Side-chain swaps in a minibinder against a DUF4178 protein

The target was a DUF4178 domain-containing protein from Bacillales.

Target sequence: MSIWKRVSSILRSQKEQPPEQASNPVEDTMVGDIVNVDLEEYIVSGKQMYFDRGFPPHRIAYYLQNGNTISCLLIEKGRTYESFICQFVEGALDSPNDVPTSLEVNGGITYTLESQRSDLVRTEGRTDFRGSEEVMLWRYFGPDGQYFFLQWQDGKFVAMEGEKTPVGQIKFMKGNR

Starting binder sequence: SKKVTEAEIEFQMRRLQFLMEMLQEVMNEEVDEDDEEEKAKKKRRMQKLINMIEEVAREIENMMAQFEAQQ

Co-folded model of the target and the binder:
Amino acid sequence: MSIWKRVSSILRSQKEQPPEQASNPVEDTMVGDIVNVDLEEYIVSGKQMYFDRGFPPHRIAYYLQNGNTISCLLIEKGRTYESFICQFVEGALDSPNDVPTSLEVNGGITYTLESQRSDLVRTEGRTDFRGSEEVMLWRYFGPDGQYFFLQWQDGKFVAMEGEKTPVGQIKFMKGNR
Amino acid sequence: SKKVTEAEIEFQMRRLQFLMEMLQEVMNEEVDEDDEEEKAKKKRRMQKLINMIEEVAREIENMMAQFEAQQ
């Protein structure tokens, strides 16, 4: 039996489901849900939401697990969504007072500070920061859609190097809930 | 050791449908027919989705057989 006959048989055996309630999956995705980025499938292992003095959040970080690898899908909310597929990088900054306006990464990529802010965070699952406390945030602009994100809370720096990715290439699916 | 539940099977069926929808989107992407590299990339992306669909379909078939045996 061909794969397509098997798939058709499986899907025809599926019971009719009630209509899905309206939602905004870009913001409403939860730990345990599935995210597909450019055909790579991930399970959400953590979620951080960042608030500037109230609702709604202006930034959301989804921690994406694929086997032993953790990546971060970073969503920034402005007039439209900006989304970035980020990898965590190690750094050696000692203090938020040492954060430069320009930095060089990986032997030649230069990033220029684009914005700096502090927000309260709410957290779910496995994340980097304590919830209900402030996190300092730096966003750097680089070449070819590359960005660098630096975050700091109470002595801990978290750095990420990200590529800007169209939100339409990101697909969200509810997990087993 | 652990029993297969109906909810687990339904989740995998939703995942299969999700992958099928992504495959249809990739199939419908317009490509420059004169750009051999772009055409090859589309084929690789489609094949990756087909492989994932095959794996999920196989898992569903196994889970359904186990579920029936548990009755």

All structures and binding effects described here were computed, and none was measured.

The first mutant, Ala7His, replaced an alanine in the binder's first helix that only grazed target Asn176. The swap was predicted to boost binding. The histidine formed a hydrogen bond with Asn176, so the gain probably came from a polar side chain spanning a gap that a methyl group could not. This mutant became the baseline, the best design so far and the parent of the next swaps.

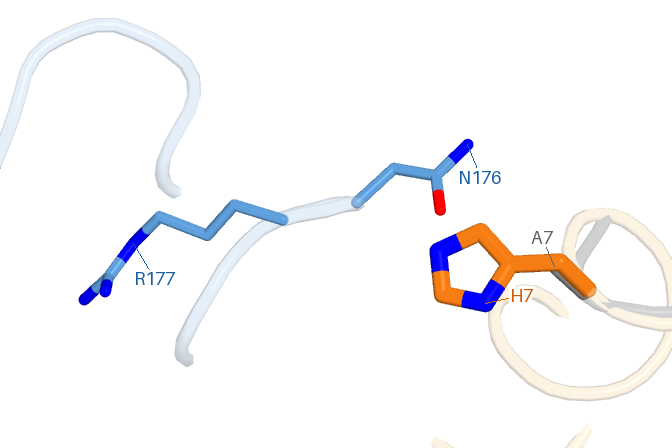
Ala7His near target Asn176 and Arg177, with the old side chain in gray, the new one in orange and target residues in blue. Only one of the repeated predictions is pictured each time, with dashes for its possible hydrogen bonds; the description keeps to bonds found in a majority of the models.

Met52Phe changed a second-helix methionine that lightly brushed target Asn36, Leu39 and Glu41. It came out far behind in the prediction and was set aside. The binder could no longer be placed reliably, leaving no contacts to explain the loss. A rigid ring may have been harder than flexible methionine to accommodate among this baseline's side chains.

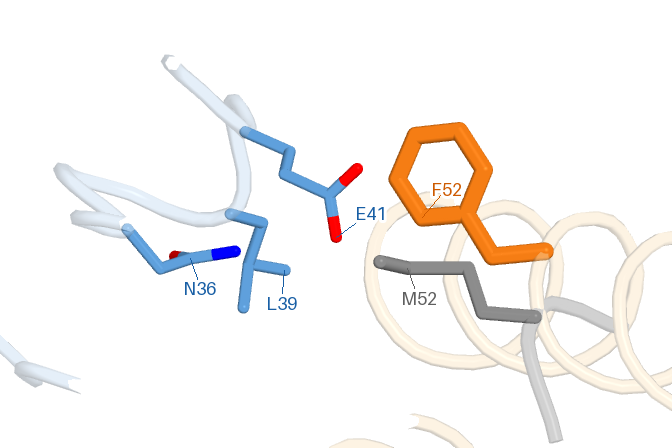
Met52Phe beside target Asn36, Leu39 and Glu41.

Ala57Gln/Glu61Ser altered two second-helix residues that lay against target Arg6, the glutamate also forming a salt bridge with it. Predicted binding was essentially unchanged, and the baseline stood. Neither new residue kept hold of the target, but the binder shifted and its Glu10 paired with Arg6. That substitute bridge may have offset the loss.

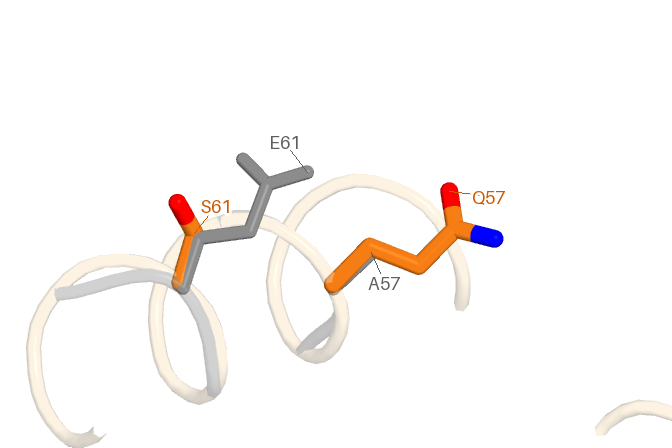
Ala57Gln/Glu61Ser, with the old binder overlaid on the new pose and no target residue near enough to draw.

In Phe11Ser/Lys48Trp, the original first-helix phenylalanine rested on target Ile34, Met173, Gly175 and Asn176, while the second-helix lysine lay along target Leu39 and paired with Glu40. The swaps were predicted to weaken binding greatly and were dropped. No dependable complex emerged. Losing a broad nonpolar contact, losing a salt bridge or adding a bulky indole could each have been responsible.

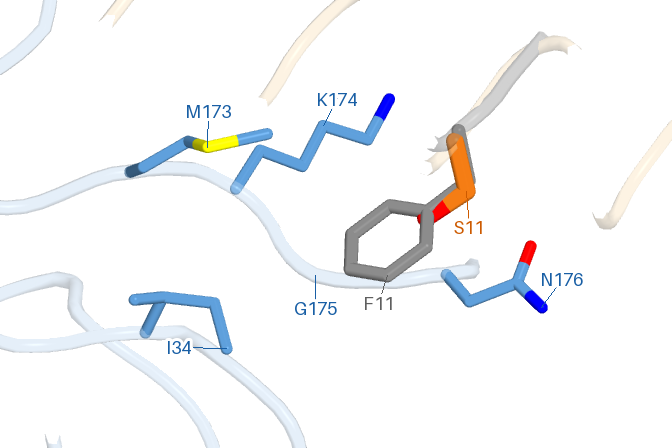
Phe11Ser laid onto the earlier pose, among target Ile34, Met173, Lys174, Gly175 and Asn176.

Glu25Leu/Glu61Asp involved a salt bridge from each helix, binder Glu25 to target Lys171 and binder Glu61 to target Arg6. This mutant fell far behind the baseline in the prediction and was discarded. Its position on the target was uncertain. Since Glu61 had already been replaced without cost, suspicion fell on the lost charge at position 25, although the shorter aspartate could not be cleared.

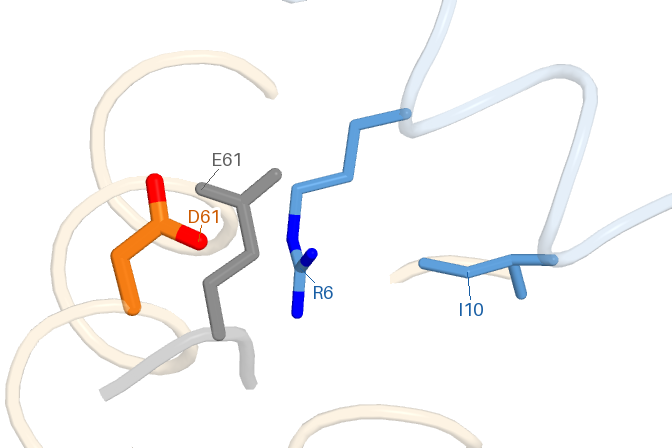
Glu61Asp with target Arg6 and Ile10.

Leu19Tyr changed a first-helix leucine that had no lasting contact with the target. It was predicted to strengthen binding. The tyrosine made a hydrogen bond to target Glu41, suggesting that the benefit lay in offering the carboxylate a donor, which leucine lacks. Tyr19 joined His7 in the baseline.

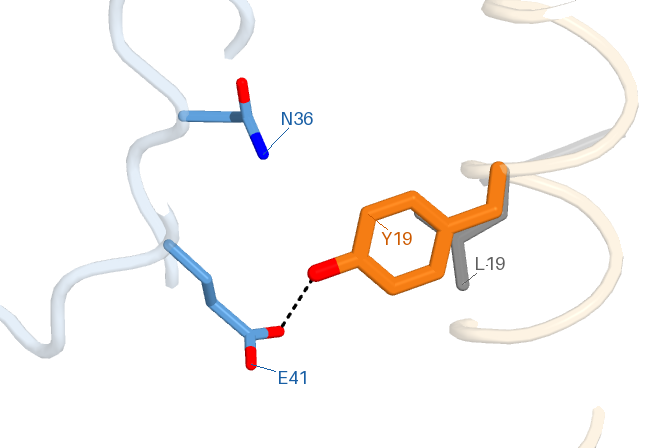
Leu19Tyr beside target Asn36 and Glu41.

Phe11Leu/Met22Ser shrank two first-helix residues, the ring covering the target patch around Ile34 and Met173 and a methionine lying against target Asn36 and Lys171. The pair was predicted to diminish binding sharply and was not kept. Leu11 found no steady partner, and the binder moved so that Ser22 bonded to target Arg122. Binder His7 and Arg14 lost their hydrogen bonds to the target's C-terminal tail. One or both of the larger side chains probably helped hold the helix in register.

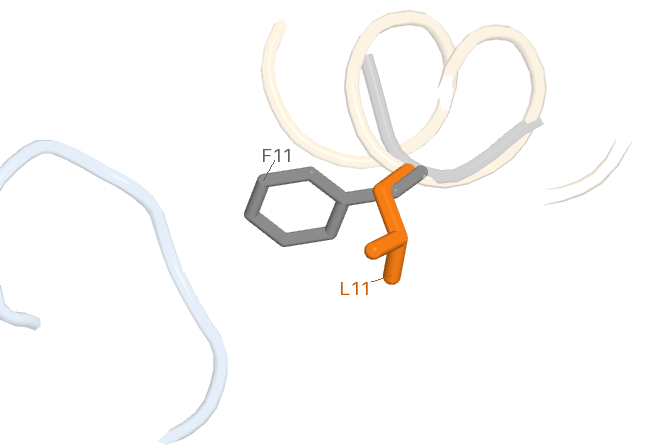
Phe11Leu, with the old binder overlaid on the new pose and no target residue within drawing range.

Arg15Pro/Ala57Gln replaced a first-helix arginine that paired with target Glu41 and leaned on Met173, along with an alanine now just reaching target Ile10. The mutant came out far behind in the prediction, so the baseline remained. The binder sat in a different orientation, with Pro15 against target Phe55. Proline was the likelier cause, since it removes the charge and disrupts helical hydrogen bonding, and Gln57 had been tolerated in another pairing.

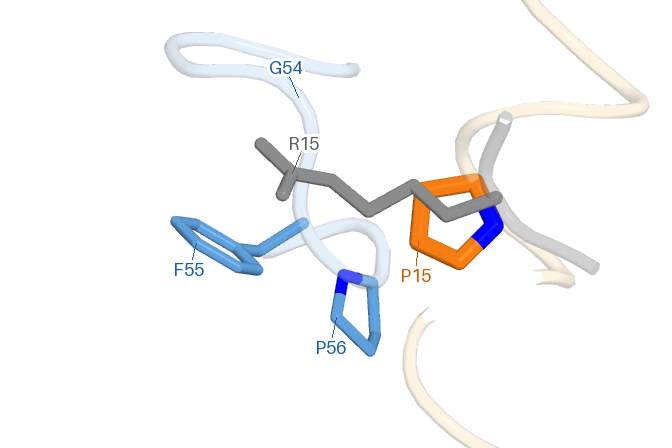
Arg15Pro near target Gly54, Phe55 and Pro56, with the old binder overlaid on the new pose.

Met22Ile/Leu49Ala changed the methionine against target Asn36 and Lys171 and a second-helix leucine against target Leu39. Together the swaps were predicted to boost binding, and both entered the baseline. Ile22 kept the same partners, while Ala49 only skimmed Leu39. The binder shifted, bringing its Arg14 against target Met173 and its Met13 against target Val7, while giving up some other contacts with the target's N-terminal helix. More compact side chains may have allowed better seating, but neither swap was tested alone.

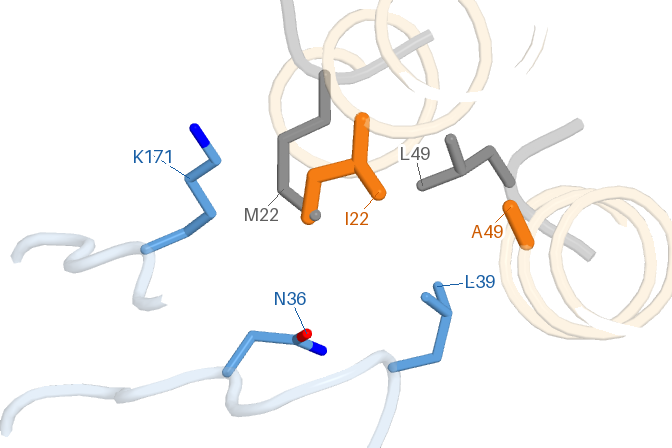
Met22Ile/Leu49Ala with target Asn36, Leu39 and Lys171.

Tyr19Gln replaced a tyrosine that by now hydrogen-bonded to target Asn36 and Glu41 and rested against the latter. It came out level in the prediction, and the tyrosine stayed. Glutamine preserved the bond to Glu41, and binder Val26 picked up target Leu39. The hydrogen-bond donor thus appeared to matter more than the ring.

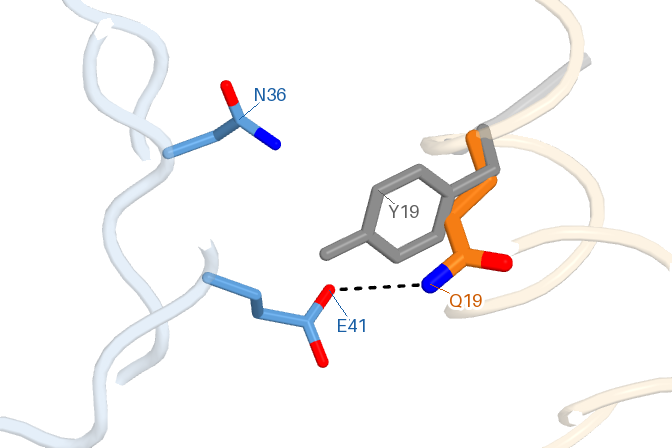
Tyr19Gln beside target Asn36 and Glu41.

Arg45Asp/Glu68Trp altered the second helix, where Arg45 paired with target Asp38 and touched Leu39, and Glu68 hydrogen-bonded to target Trp4. Predicted binding hardly moved, and neither swap was retained. Asp45 still touched Leu39 but faced the like charge of Asp38, and Trp68 found no regular partner. As the binder shifted, its Lys41 formed a salt bridge with Asp38, which may have compensated.

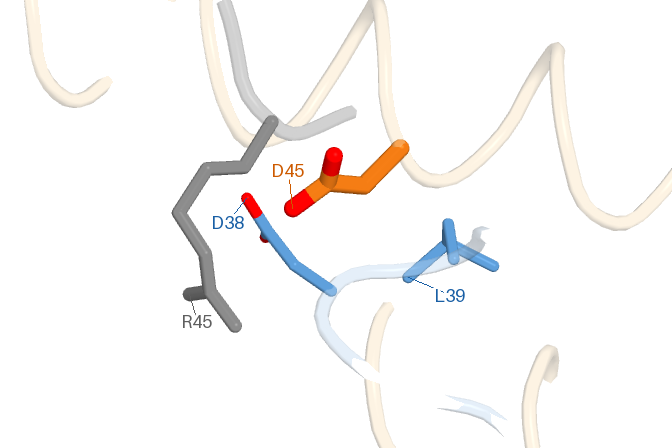
Arg45Asp with target Asp38 and Leu39.

Glu6Gly removed a side chain near the start of the first helix that formed a salt bridge with target Arg6. The prediction showed no real change, and the baseline was kept. Glycine made only glancing contact with target Ile10 and Gln14. The bridge was probably worth little, as is common for ion pairs that compete with water.

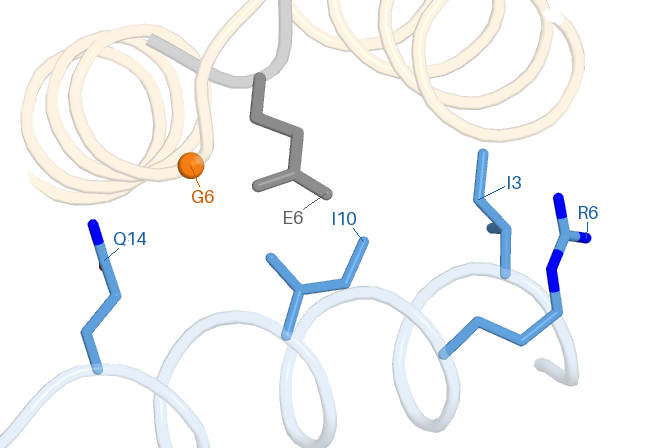
Glu6Gly with target Ile3, Arg6, Ile10 and Gln14.

Arg15Leu/Phe67Arg replaced the arginine engaging target Glu41 and Met173, and a phenylalanine late in the second helix that touched target Ile3. The mutant was predicted to weaken binding and was dropped. Leu15 still met Met173 but could not pair with Glu41, Arg67 lost touch with the target, and binder Arg14 gave up its bond to target Gly175 as the pose shifted. Both replacements of Arg15 were consistent with a useful salt bridge, though each came with a second swap.

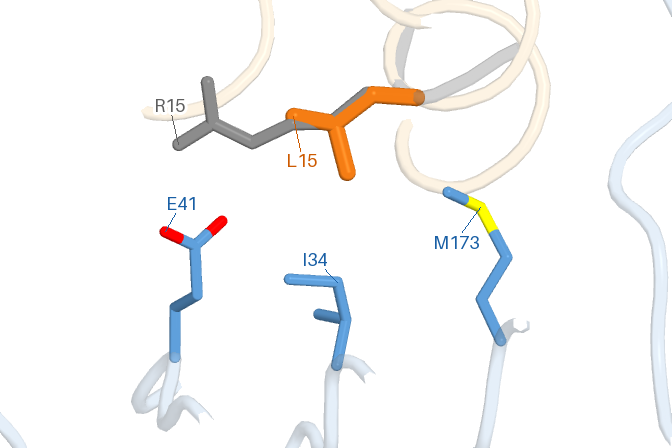
Arg15Leu near target Ile34, Glu41 and Met173, with the old binder overlaid on the new pose.

In Arg14Phe/Tyr19Asn, the original first-helix arginine touched target Met173 and bonded to the backbone of Lys174 and Gly175, while the tyrosine bonded to target Asn36 and Glu41. The mutant was about even with the baseline in the prediction and was not adopted. Phe14 settled against target Gln14 and Pro19, and binder Asn19 kept the bond to Glu41. New packing may have made up for the lost backbone bonds.

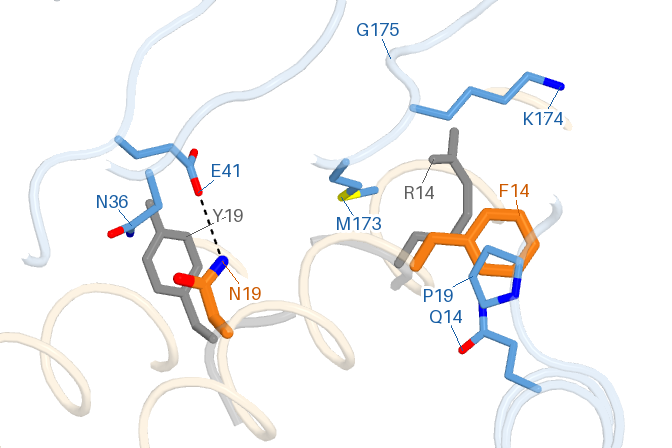
Arg14Phe/Tyr19Asn with target Gln14, Pro19, Asn36, Glu41 and Met173 through Gly175.

His7Ala/Ile22Met restored two starting residues, removing the histidine bonded to target Asn176 and the isoleucine against target Asn36 and Lys171. This was predicted to diminish binding, and the baseline held. Ala7 scarcely reached Asn176. Met22 added a contact with target Leu39, but the binder shifted and its Arg14 left target Met173. The loss agreed with the earlier gain from His7, leaving the share due to position 22 unresolved.

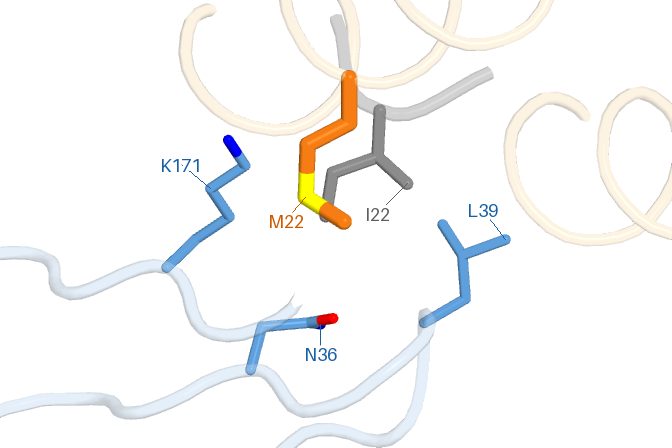
Ile22Met with target Asn36, Leu39 and Lys171.

Ile9Thr/Ala65Ser changed a first-helix residue in faint contact with target Ile3 and Val7 and a second-helix residue with no regular partner. Predicted binding stayed much the same, and neither swap was kept. The new hydroxyl side chains did not engage the target, suggesting that both positions were peripheral. Elsewhere, binder Glu61 regained its salt bridge with target Arg6.

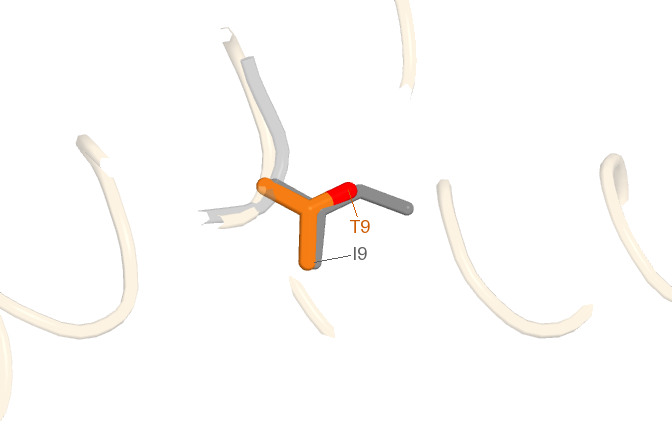
Ile9Thr, with the old binder overlaid on the new pose and no target residue close enough to show.

Gln17Gly/Glu68Arg replaced a first-helix glutamine that brushed target Leu11 and Gln14, and the glutamate bonded to target Trp4. It tied with the baseline in the prediction and was not carried forward. In a shifted pose, Gly17 grazed target Pro19 and Arg68 had no lasting partner. As with Trp68, losing the bond to Trp4 seemed to cost little.

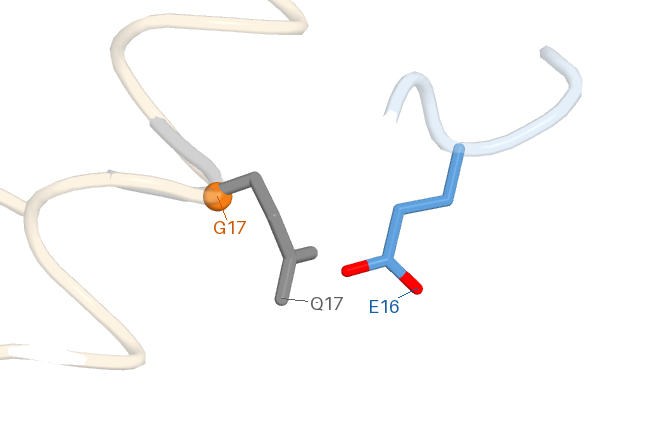
Gln17Gly near target Glu16, with the old binder overlaid on the new pose.

Glu8Asp/Met52Phe changed a first-helix glutamate that just reached target Asn176 and the methionine now brushing only target Glu41. The mutant came out ahead in the prediction and became the baseline. Asp8 hydrogen-bonded to Asn176, Phe52 lay against Glu41, and binder His7 gained a bond to the backbone of target Arg177. Met52Phe alone had been strongly disfavored earlier, so its effect apparently depended on context. The intervening swaps at binder positions 19, 22 and 49 may have accommodated the ring, or the shorter acid at position 8 may have supplied the gain.

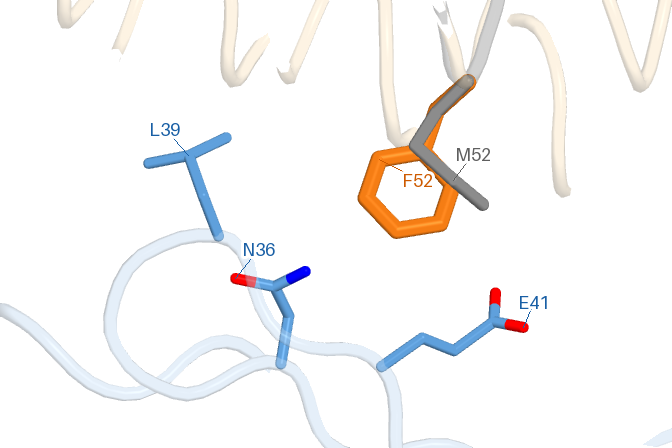
Met52Phe near target Asn36, Leu39 and Glu41, with the old binder overlaid on the new pose.

The best design overall was therefore Ala7His/Glu8Asp/Leu19Tyr/Met22Ile/Leu49Ala/Met52Phe. It came out far ahead of the starting binder in the prediction, with a confidently modelled interface.

Final binder sequence: SKKVTEHDIEFQMRRLQFYMEILQEVMNEEVDEDDEEEKAKKKRRMQKAINFIEEVAREIENMMAQFEAQQ

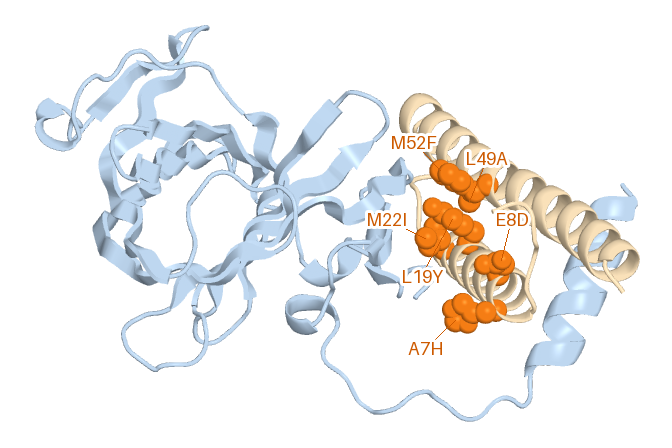
The whole final complex, with the target in pale blue, the binder in pale orange and the side chains that differ from the start as orange spheres.

The predictions favored a binder whose first helix lay across the target's strands and C-terminal tail. At its center were aromatic rings, Phe11 on target Ile34 and Met173 and the never-varied Phe18 on target Asn36 and Lys171 through Met173, with nonpolar Ile22 alongside. Around them the predictions favored polar partners: histidine at binder position 7 and possibly aspartate at 8 for target Asn176, a positive charge at 15 and a hydrogen-bond donor at 19 for target Glu41, and an acid at 25 for target Lys171. Only the gains at 7 and 19 were isolated by single swaps. On the second helix, the best design combined a small residue at 49 with phenylalanine at 52 and kept Lys48 paired with target Glu40.

The changes to avoid, judging mostly from paired swaps, were shrinking binder Phe11, replacing Arg15 with proline or leucine, putting serine at 22, removing the charges at 25 and 48, and introducing Phe52 without its accompanying changes. Binder positions 6, 9, 14, 17, 45, 65 and 68 tolerated the replacements tried, but offered no predicted gain.